# Mutational analysis of a minibinder against a Streptomyces SCP domain-containing protein

The target is an SCP domain-containing protein from Streptomyces.

Target sequence: MGLVAAAALSTTLVPVTASPAWAQECAASARAPSHSHSHRADRRNREVREAVVCLINAQREQLGLPALTYNQNLTTAAHQHALAAVQQQWWGPGKDSHTNPQTSSTPQSRILGAGYCPNPVSWRVAEITYNGWGGSGTPDAALAWWMNSPPHRANILDPGLREIGRWAQAGAADPAGTGASGAGTYVVTFGSCQQ

Starting binder sequence: MPEFPLDLPDPDVYVAYYRRSPDGKESLRILATPSGRFVFARRTDERGVRYGLLELDRPPLDMDEDTLFREVRRAVEEAERR

Predicted structure:
Amino acid sequence: MGLVAAAALSTTLVPVTASPAWAQECAASARAPSHSHSHRADRRNREVREAVVCLINAQREQLGLPALTYNQNLTTAAHQHALAAVQQQWWGPGKDSHTNPQTSSTPQSRILGAGYCPNPVSWRVAEITYNGWGGSGTPDAALAWWMNSPPHRANILDPGLREIGRWAQAGAADPAGTGASGAGTYVVTFGSCQQ
Amino acid sequence: MPEFPLDLPDPDVYVAYYRRSPDGKESLRILATPSGRFVFARRTDERGVRYGLLELDRPPLDMDEDTLFREVRRAVEEAERR
Repeated sequence: MGLVAAAALSTTLVPVTASPAWAQECAASARAPSHSHSHRADRRNREVREAVVCLINAQREQLGLPALTYNQNLTTAAHQHALAAVQQQWWGPGKDSHTNPQTSSTPQSRILGAGYCPNPVSWRVAEITYNGWGGSGTPDAALAWWMNSPPHRANILDPGLREIGRWAQAGAADPAGTGASGAGTYVVTFGSCQQ
Repeated sequence: MPEFPLDLPDPDVYVAYYRRSPDGKESLRILATPSGRFVFARRTDERGVRYGLLELDRPPLDMDEDTLFREVRRAVEEAERR
């Protein structure tokens, strides 16, 4: 009797059927970006960036919101900011992560400066940021932190947004994370545009 | 009367909005603040650029965009009349 139940439980070892499709699409979500410049590292870093969007769109799908679509201009803005943040290291408790203190750039000036929504009738733009290290430098850690923060959650779930840009830079933007393993700095930009 | 302080720094940007008037002669930019119910408004027209910090009844992200712009425009016009 117990052995027959154990055999039935063995047939439930088809765990591959327990993996939801969205979890497979976000497979790199538990990995931090890499400093390396090899083909392998480039693939990892691309997958990490894609995982960020995959996770955000999974949250939106749960609420019946339309998926955000990739935009290159938004991504250029996110890339420039993430790179500057890791190079200049001005983030940290009480610091304004959105305004670059050397250039005075803001999310709007970077997004519009990258060519987003030229000659607009209207637009809506937003930005969220995160950095972490050790076990906290991953897309999963970034998403968890954003969703546990009401203003960041509101940006992710804004039904008026249509497009997304993103970057994941190896390294920390907070000096406290200098030299730490598994460091990642994340910038996500959002937009909608009418011309 | 309350004035739009021109020397306030731009608040941290979580979300910003822009809309041009139908005749193209003016535009309004709105920046949400971290407090959630205040916005920084920037109005541009033939007379130049003017700024204001405005209190709304609820956070901008809880409003549809047409309602947001209507309420901000009304508040800016009321402040300018004072």

All structures and binding changes described here are computational predictions rather than measurements.

## 1. p.Arg20Pro and p.Leu61Ser

With p.Arg20Pro and p.Leu61Ser, predicted binding weakens sharply relative to the starting design, which remains the current lead. Arg20, on the binder's first strand, originally shares a backbone hydrogen bond with target Val121, while binder loop residue Leu61 rests against target Ala154. The variant cannot be placed reliably on the target. Proline lacks a backbone NH and suits strands poorly, so it may disrupt the pairing, although serine also removes a hydrophobic side chain.

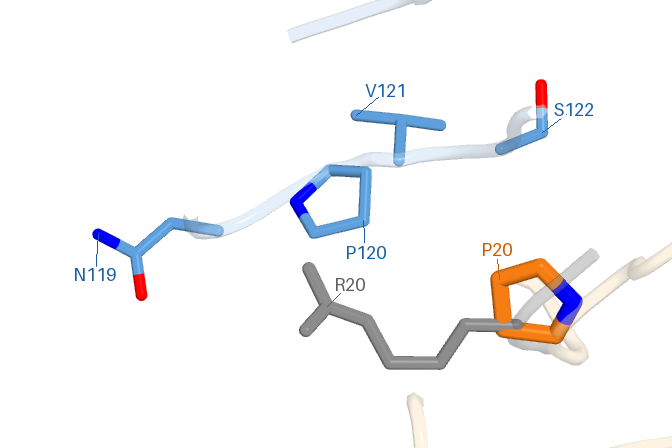
Close-up of p.Arg20Pro near target Pro120, Val121 and Ser122, with the old side chain gray, the new one orange and target residues blue. Each close-up shows one of several predicted models, with close polar atoms joined by dashes; the description keeps to bonds found in a majority of the models.

## 2. p.Leu61Ile and p.Glu65Tyr

Relative to the current lead, the variant carrying p.Leu61Ile and p.Glu65Tyr is predicted to reduce binding greatly. Binder residue 61 trades its packing against target Ala154 for a glancing contact with Asp158. In the binder's first helix, Glu65 forms a salt bridge with target Arg124, whereas uncharged Tyr65 finds no lasting partner. Either loss could contribute, and neither mutation is kept.

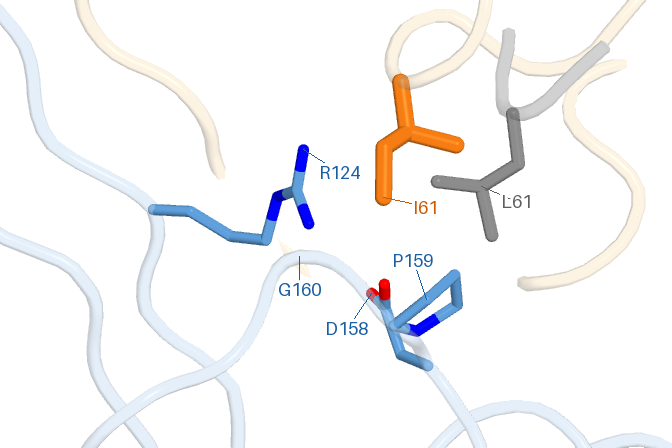
p.Leu61Ile near target Arg124 and Asp158, with the old binder overlaid on the new pose.

## 3. p.Tyr14Ala and p.Arg19Tyr

The modelled effect of p.Tyr14Ala and p.Arg19Tyr on binding is strongly detrimental. Both lie in the binder's first strand, where Tyr14 pairs through its backbone with target Glu127 and Arg19 only grazes target Val121 and Ser122. No dependable binding geometry emerges. Alanine could still form the backbone bond, but it lacks the aromatic surface and favors strands less than tyrosine does.

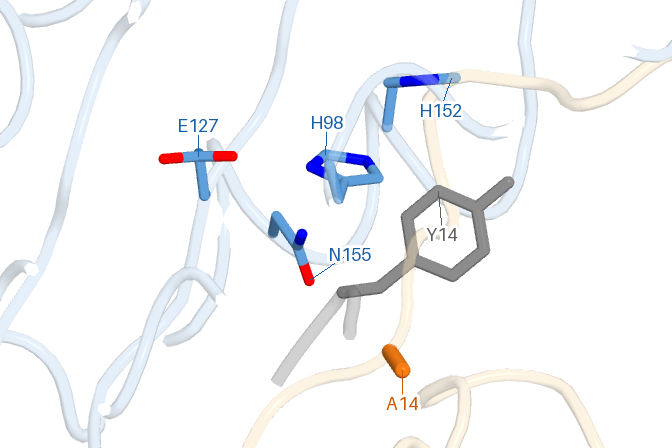
p.Tyr14Ala near target His98 and Glu127, with the variant overlaid on the earlier pose.

## 4. p.Arg20Thr and p.Glu65Trp

With p.Arg20Thr and p.Glu65Trp, computed binding falls steeply. Threonine shortens the binder side chain lying against target Val121, and tryptophan removes the charge that pairs with target Arg124. Both are plausible costs, but the variant's position is too uncertain to reveal its contacts.

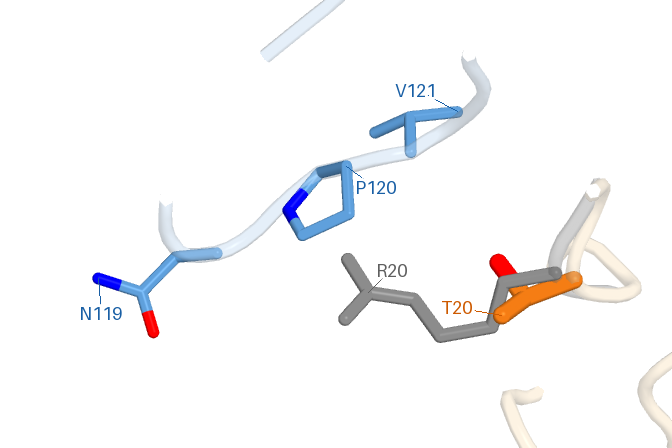
p.Arg20Thr beside target Asn119, Pro120 and Val121.

## 5. p.Ala16Thr and p.Arg29Tyr

Against the current lead, the p.Ala16Thr and p.Arg29Tyr variant is expected to bind far less well. In the lead, binder Ala16 pairs with the backbone of target Val125 and sits against Trp123. Arg29, on the binder's second strand, meets the same tryptophan and hydrogen-bonds to target Gln108. A branched side chain and a rigid ring may crowd this shared site, though no reliable arrangement is available to show it.

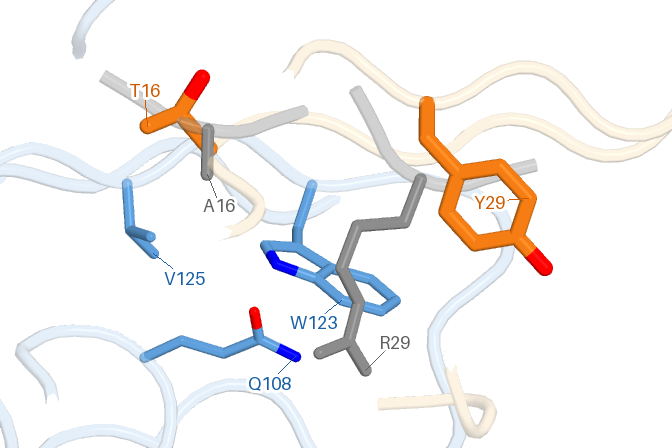
p.Ala16Thr and p.Arg29Tyr with target Gln108, Trp123 and Val125.

## 6. p.Val13Leu and p.Glu65Arg

The predicted effect of p.Val13Leu and p.Glu65Arg on binding is highly unfavorable. Binder loop residue Val13 initially just brushes target His98 and Glu127, and the variant settles into no convincing position. Reversing the charge of binder Glu65 could turn its attraction to target Arg124 into repulsion, but the leucine's contribution cannot be separated.

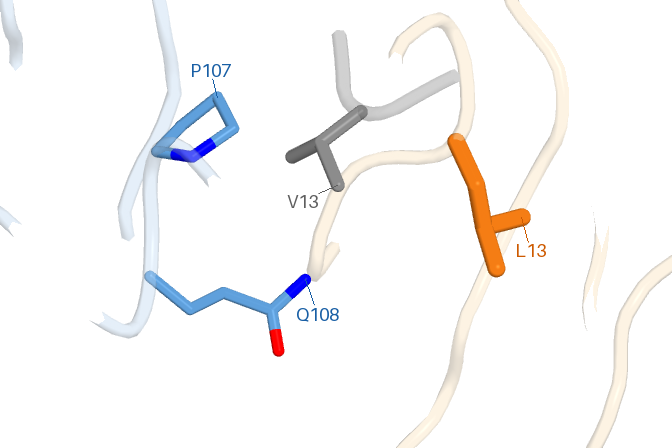
p.Val13Leu with target Pro107 and Gln108, the variant overlaid on the earlier pose.

## 7. p.Val13Leu and p.Ala16Met

With p.Val13Leu and p.Ala16Met, modelled binding weakens. Binder Leu13 reaches target Pro151, and binder Pro11 meets target Asp96. Met16 keeps the alanine's contacts and extends to target Gln108, while binder Arg29 loses its hydrogen bond to that glutamine and its packing against target Trp123. The longer methionine may compete with the arginine for space. The starting design remains the current lead.

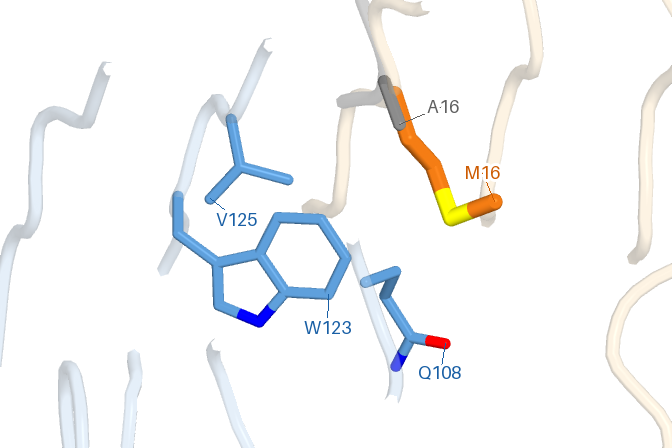
p.Ala16Met beside target Gln108, Trp123 and Val125.

## 8. p.Pro34Gly and p.Phe38Val

Relative to the current lead, the p.Pro34Gly and p.Phe38Val variant improves predicted binding, and both mutations are carried forward. Neither original residue contacts the target consistently. Gly34, in a binder loop, now skims target Pro151, while Val38 in the third strand still has no stable target partner. Binder Pro11 gains contact with target Asp96, and binder Arg29 loses its hydrogen bond to target Gln108. These contacts do not readily explain the gain, which may reflect a freer loop or altered packing within the binder.

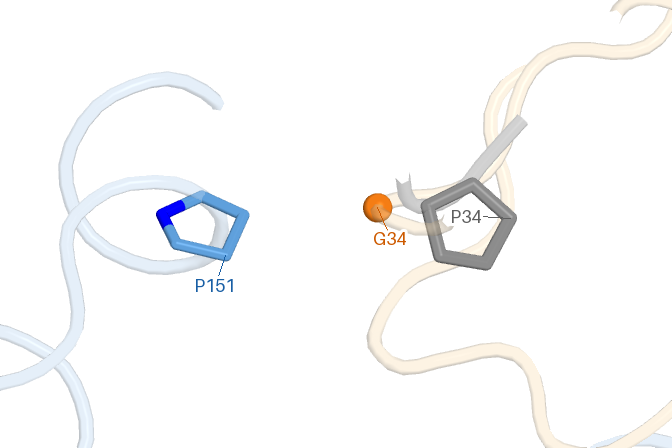
p.Pro34Gly beside target Pro151.

## 9. p.Val15Ala and p.Tyr18Ser

The computed effect of p.Val15Ala and p.Tyr18Ser on binding is severely detrimental. Binder Tyr18 lies across target Pro120, Val121, Ser122 and Trp123, whereas serine retains only the packing and backbone bond with Trp123. Binder Ala15 loosens the valine's contact with target Ala126. Although binder Ser35 gains contact with target Pro151, the result suggests that the first strand needs side-chain coverage as well as backbone pairing.

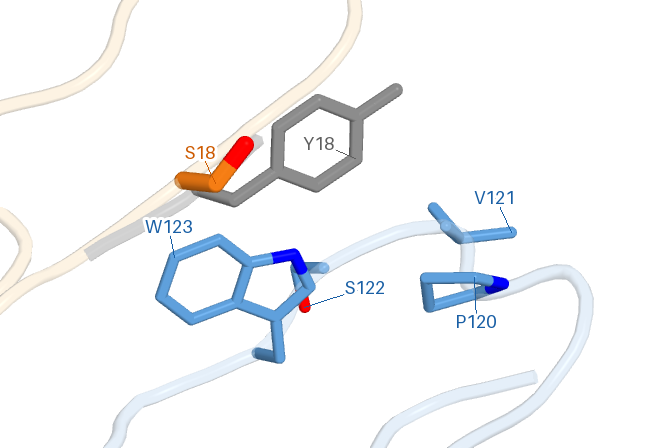
p.Tyr18Ser with target Pro120, Val121, Ser122 and Trp123.

## 10. p.Phe4Asn and p.Tyr18Phe

With p.Phe4Asn and p.Tyr18Phe, predicted binding weakens greatly. Binder Phe18 preserves the tyrosine's contacts, while Asn4 gives up only a marginal loop contact with target Gln108. Elsewhere, binder Glu3 loses a hydrogen bond to that glutamine, and binder Val13 gains packing against target Ile128 and Asn155. These modest changes leave the size of the decline unexplained.

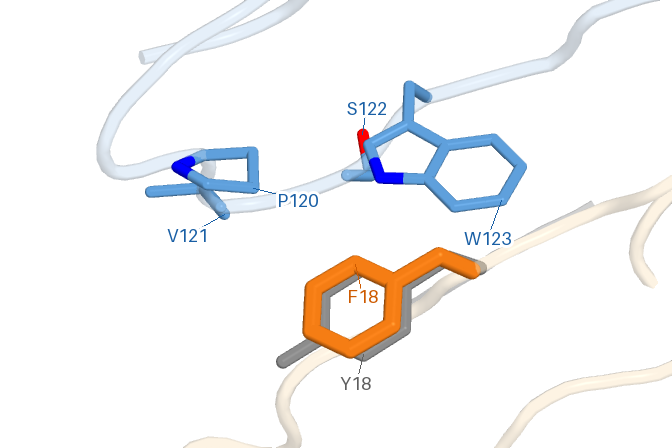
p.Tyr18Phe with target Pro120, Val121, Ser122 and Trp123.

## 11. p.Arg20Lys and p.Arg29Leu

Compared with the current lead, the p.Arg20Lys and p.Arg29Leu variant is predicted to improve binding, and it becomes the new lead. Binder Lys20 keeps the backbone bond and packing with target Val121 and adds a hydrogen bond to the backbone of Pro120. Binder Leu29 settles against target Trp123, which Arg29 only grazes in the preceding lead; a nonpolar side chain suits the indole face.

Binder Val13 also gains contact with target Ile128 and Asn155, as does binder Ser35 with target Pro151. Binder Val15 and Tyr18 lose their packing against target Ala126 and Val121, respectively. The bond from binder Glu3 to target Gln108 disappears again, suggesting that it is dispensable. Neither mutation can be credited alone.

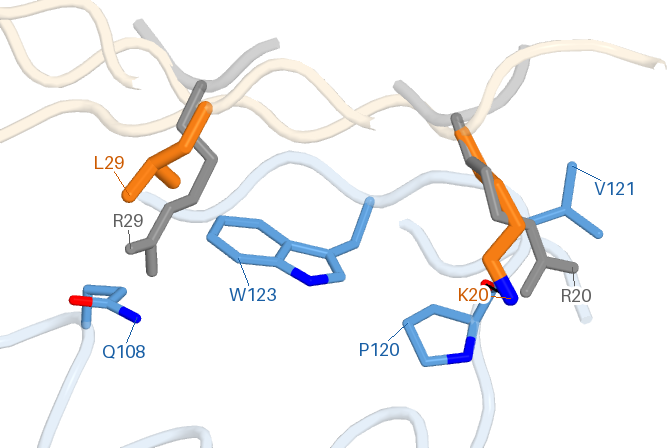
p.Arg20Lys and p.Arg29Leu with target Gln108, Pro120, Val121 and Trp123.

## 12. p.Leu29Gln and p.Glu65Ile

The modelled effect of p.Leu29Gln and p.Glu65Ile on binding is detrimental. Binder Gln29 exchanges packing against target Trp123 for a hydrogen bond to Gln108. Binder Glu65 only brushes target Arg124 in this lead, as does its replacement. Binder Tyr18 regains target Val121, but binder Lys20 loses its bond to target Pro120. Covering the tryptophan may be worth more than a polar contact that competes with water.

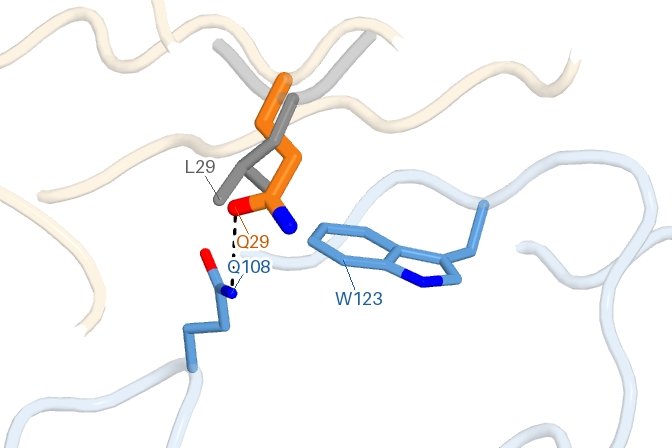
p.Leu29Gln beside target Gln108 and Trp123.

## 13. p.Pro9Arg and p.Tyr18Phe

With p.Pro9Arg and p.Tyr18Phe, expected binding drops sharply. In the lead, binder Pro9 lightly contacts target Lys95, and binder Tyr18 rests on target Pro120 and Trp123. The variant yields no trustworthy placement. Arginine could loosen the loop and bring like charges together. Phenylalanine at position 18 again accompanies a large decline, but again with a partner mutation, so the hydroxyl's role remains uncertain.

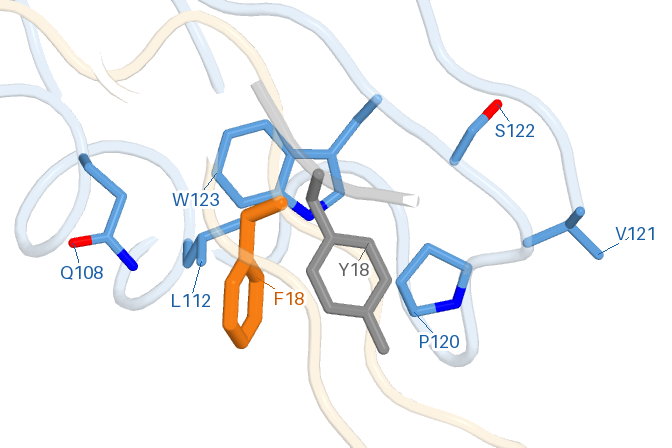
p.Tyr18Phe near target Pro120 and Trp123, with the variant overlaid on the earlier pose.

## 14. p.Asp12Asn and p.Lys20Arg

Relative to the current lead, the p.Asp12Asn and p.Lys20Arg variant reduces computed binding. The backbone of binder Asp12 hydrogen-bonds to target His98, whereas Asn12 scarcely reaches it. Binder Arg20 retains backbone pairing with target Val121 but loses the packing there and the bond to Pro120. Binder Val13 also withdraws from target Ile128 and Asn155, and binder Tyr14 from target Thr106, so the cost may arise at both ends of the strand.

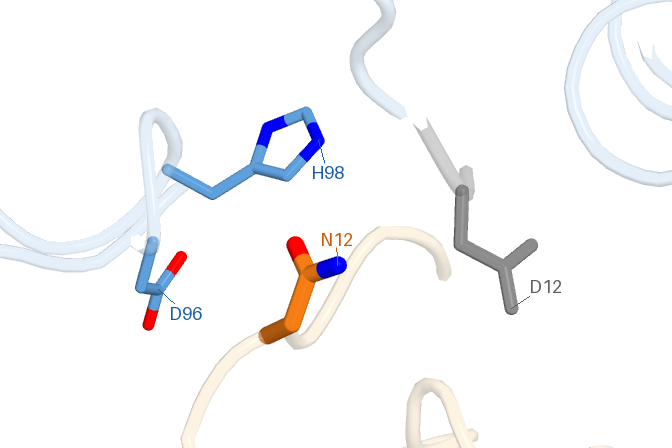
p.Asp12Asn near target Asp96 and His98, with the old binder overlaid on the new pose.

## 15. p.Lys20Thr and p.Glu65Ala

The predicted effect of p.Lys20Thr and p.Glu65Ala on binding is unfavorable. Binder Thr20 keeps the pairing with target Val121 and adds a hydrogen bond to its backbone, but loses the lysine's packing and its bond to target Pro120. Binder Ala65, like the glutamate, only skims target Arg124. Lysine's reach may matter, as may the loss of a negative charge near the arginine.

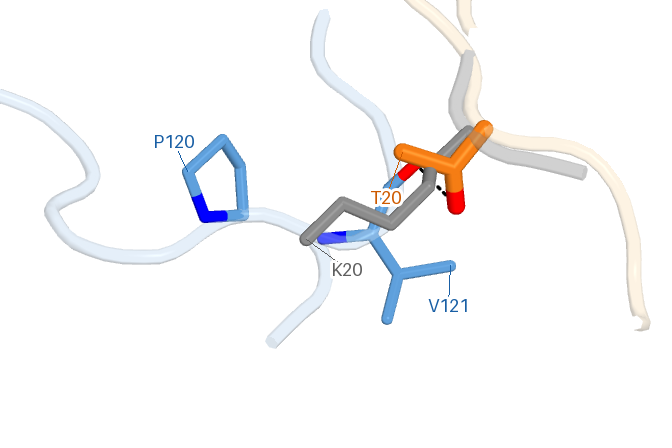
p.Lys20Thr beside target Pro120 and Val121.

## 16. p.Leu8Lys and p.Val13Thr

With p.Leu8Lys and p.Val13Thr, modelled binding holds roughly steady, and the current lead is retained. Binder Lys8 loses the leucine's contacts with target Asp96 and His98. Binder Thr13, similar in shape to valine, still fits against target Ile128, Pro151 and His152, though no longer Asn155. Unless the effects cancel, position 8 contributes little and position 13 tolerates some polarity.

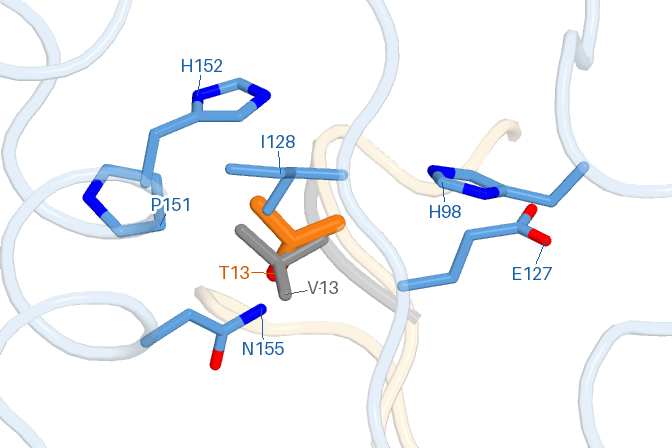
p.Val13Thr among target Ile128, Pro151, His152 and Asn155.

## 17. p.Ala16Met and p.Glu65Lys

Against the current lead, the p.Ala16Met and p.Glu65Lys variant is expected to reduce binding greatly. Binder Met16 again adds contact with target Gln108, and binder Lys65 lies against target Arg124, bringing positive charges together. The binder shifts: its Asp12 loses the bond to target His98, while its Val13 and Tyr14 part from target Asn155 and Gln108, respectively. Crowding, repulsion or both could drive this movement.

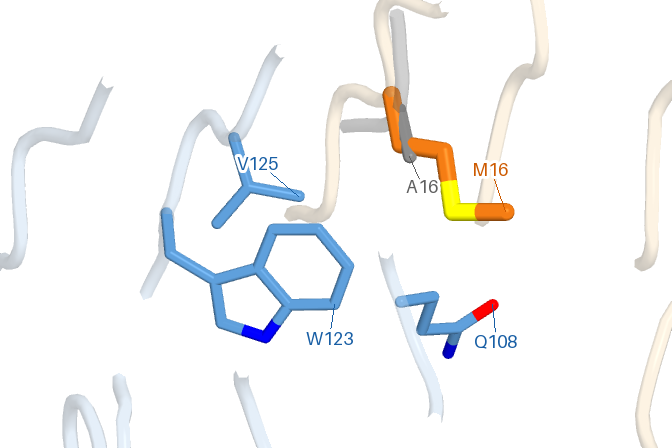
p.Ala16Met with target Gln108, Trp123 and Val125.

## 18. p.Glu26Asp and p.Gly34Ser

The computed effect of p.Glu26Asp and p.Gly34Ser on binding is strongly detrimental. Binder loop residue 26 has no persistent target contact in either form, and Ser34 loses the glycine's faint contact with target Pro151. Binder Ser35 also leaves that proline, and binder Val13 leaves target Ile128. Glycine may permit a loop conformation that serine disfavors, although the direct contacts hardly account for so large a change.

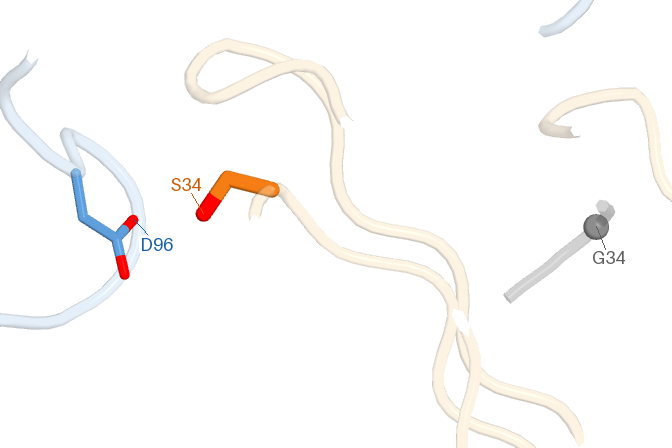
p.Gly34Ser with target Asp96, the old binder overlaid on the new pose.

## The final design and the target's preferences

The best design is variant 11, which carries p.Arg20Lys, p.Arg29Leu, p.Pro34Gly and p.Phe38Val. It is predicted to bind far better than the starting design, and its interface is modelled with confidence.

Final binder sequence: MPEFPLDLPDPDVYVAYYRKSPDGKESLLILATGSGRVVFARRTDERGVRYGLLELDRPPLDMDEDTLFREVRRAVEEAERR

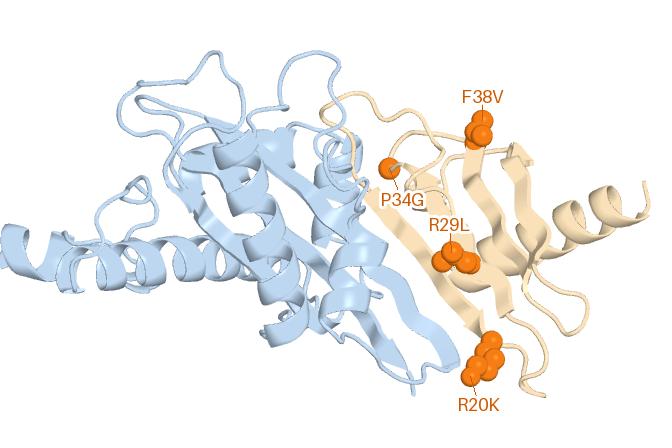
The final complex, with the target pale blue, the binder pale orange and side chains that differ from the start shown as orange spheres.

The predictions favor a binder strand whose residues 14, 16, 18 and 20 pair through the backbone with target Glu127, Val125, Trp123 and Val121. Along it, they favor tyrosine at 14 against target His98 and Thr106 to Gln108, a small alanine at 16, tyrosine at 18 over target Pro120 and Trp123, and lysine at 20 reaching the Pro120 backbone. Around the strand, they favor a nonpolar leucine at binder position 29 on target Trp123, and a compact valine or threonine at 13 against target Ile128, Pro151 and His152. Binder Asp12 supplies a backbone bond to target His98, while binder Gly34 and Val38 appear, as a pair, to help indirectly.

Because every variant changes two residues, these preferences remain inferences. The predictions disfavor proline in the pairing strand, loss of its tyrosines at 14 and 18, added bulk at 16, and exchanging coverage of target Trp123 for a bond to Gln108. They also favor keeping binder Glu65 near target Arg124, since every variant replacing it with a neutral or positive residue fares worse.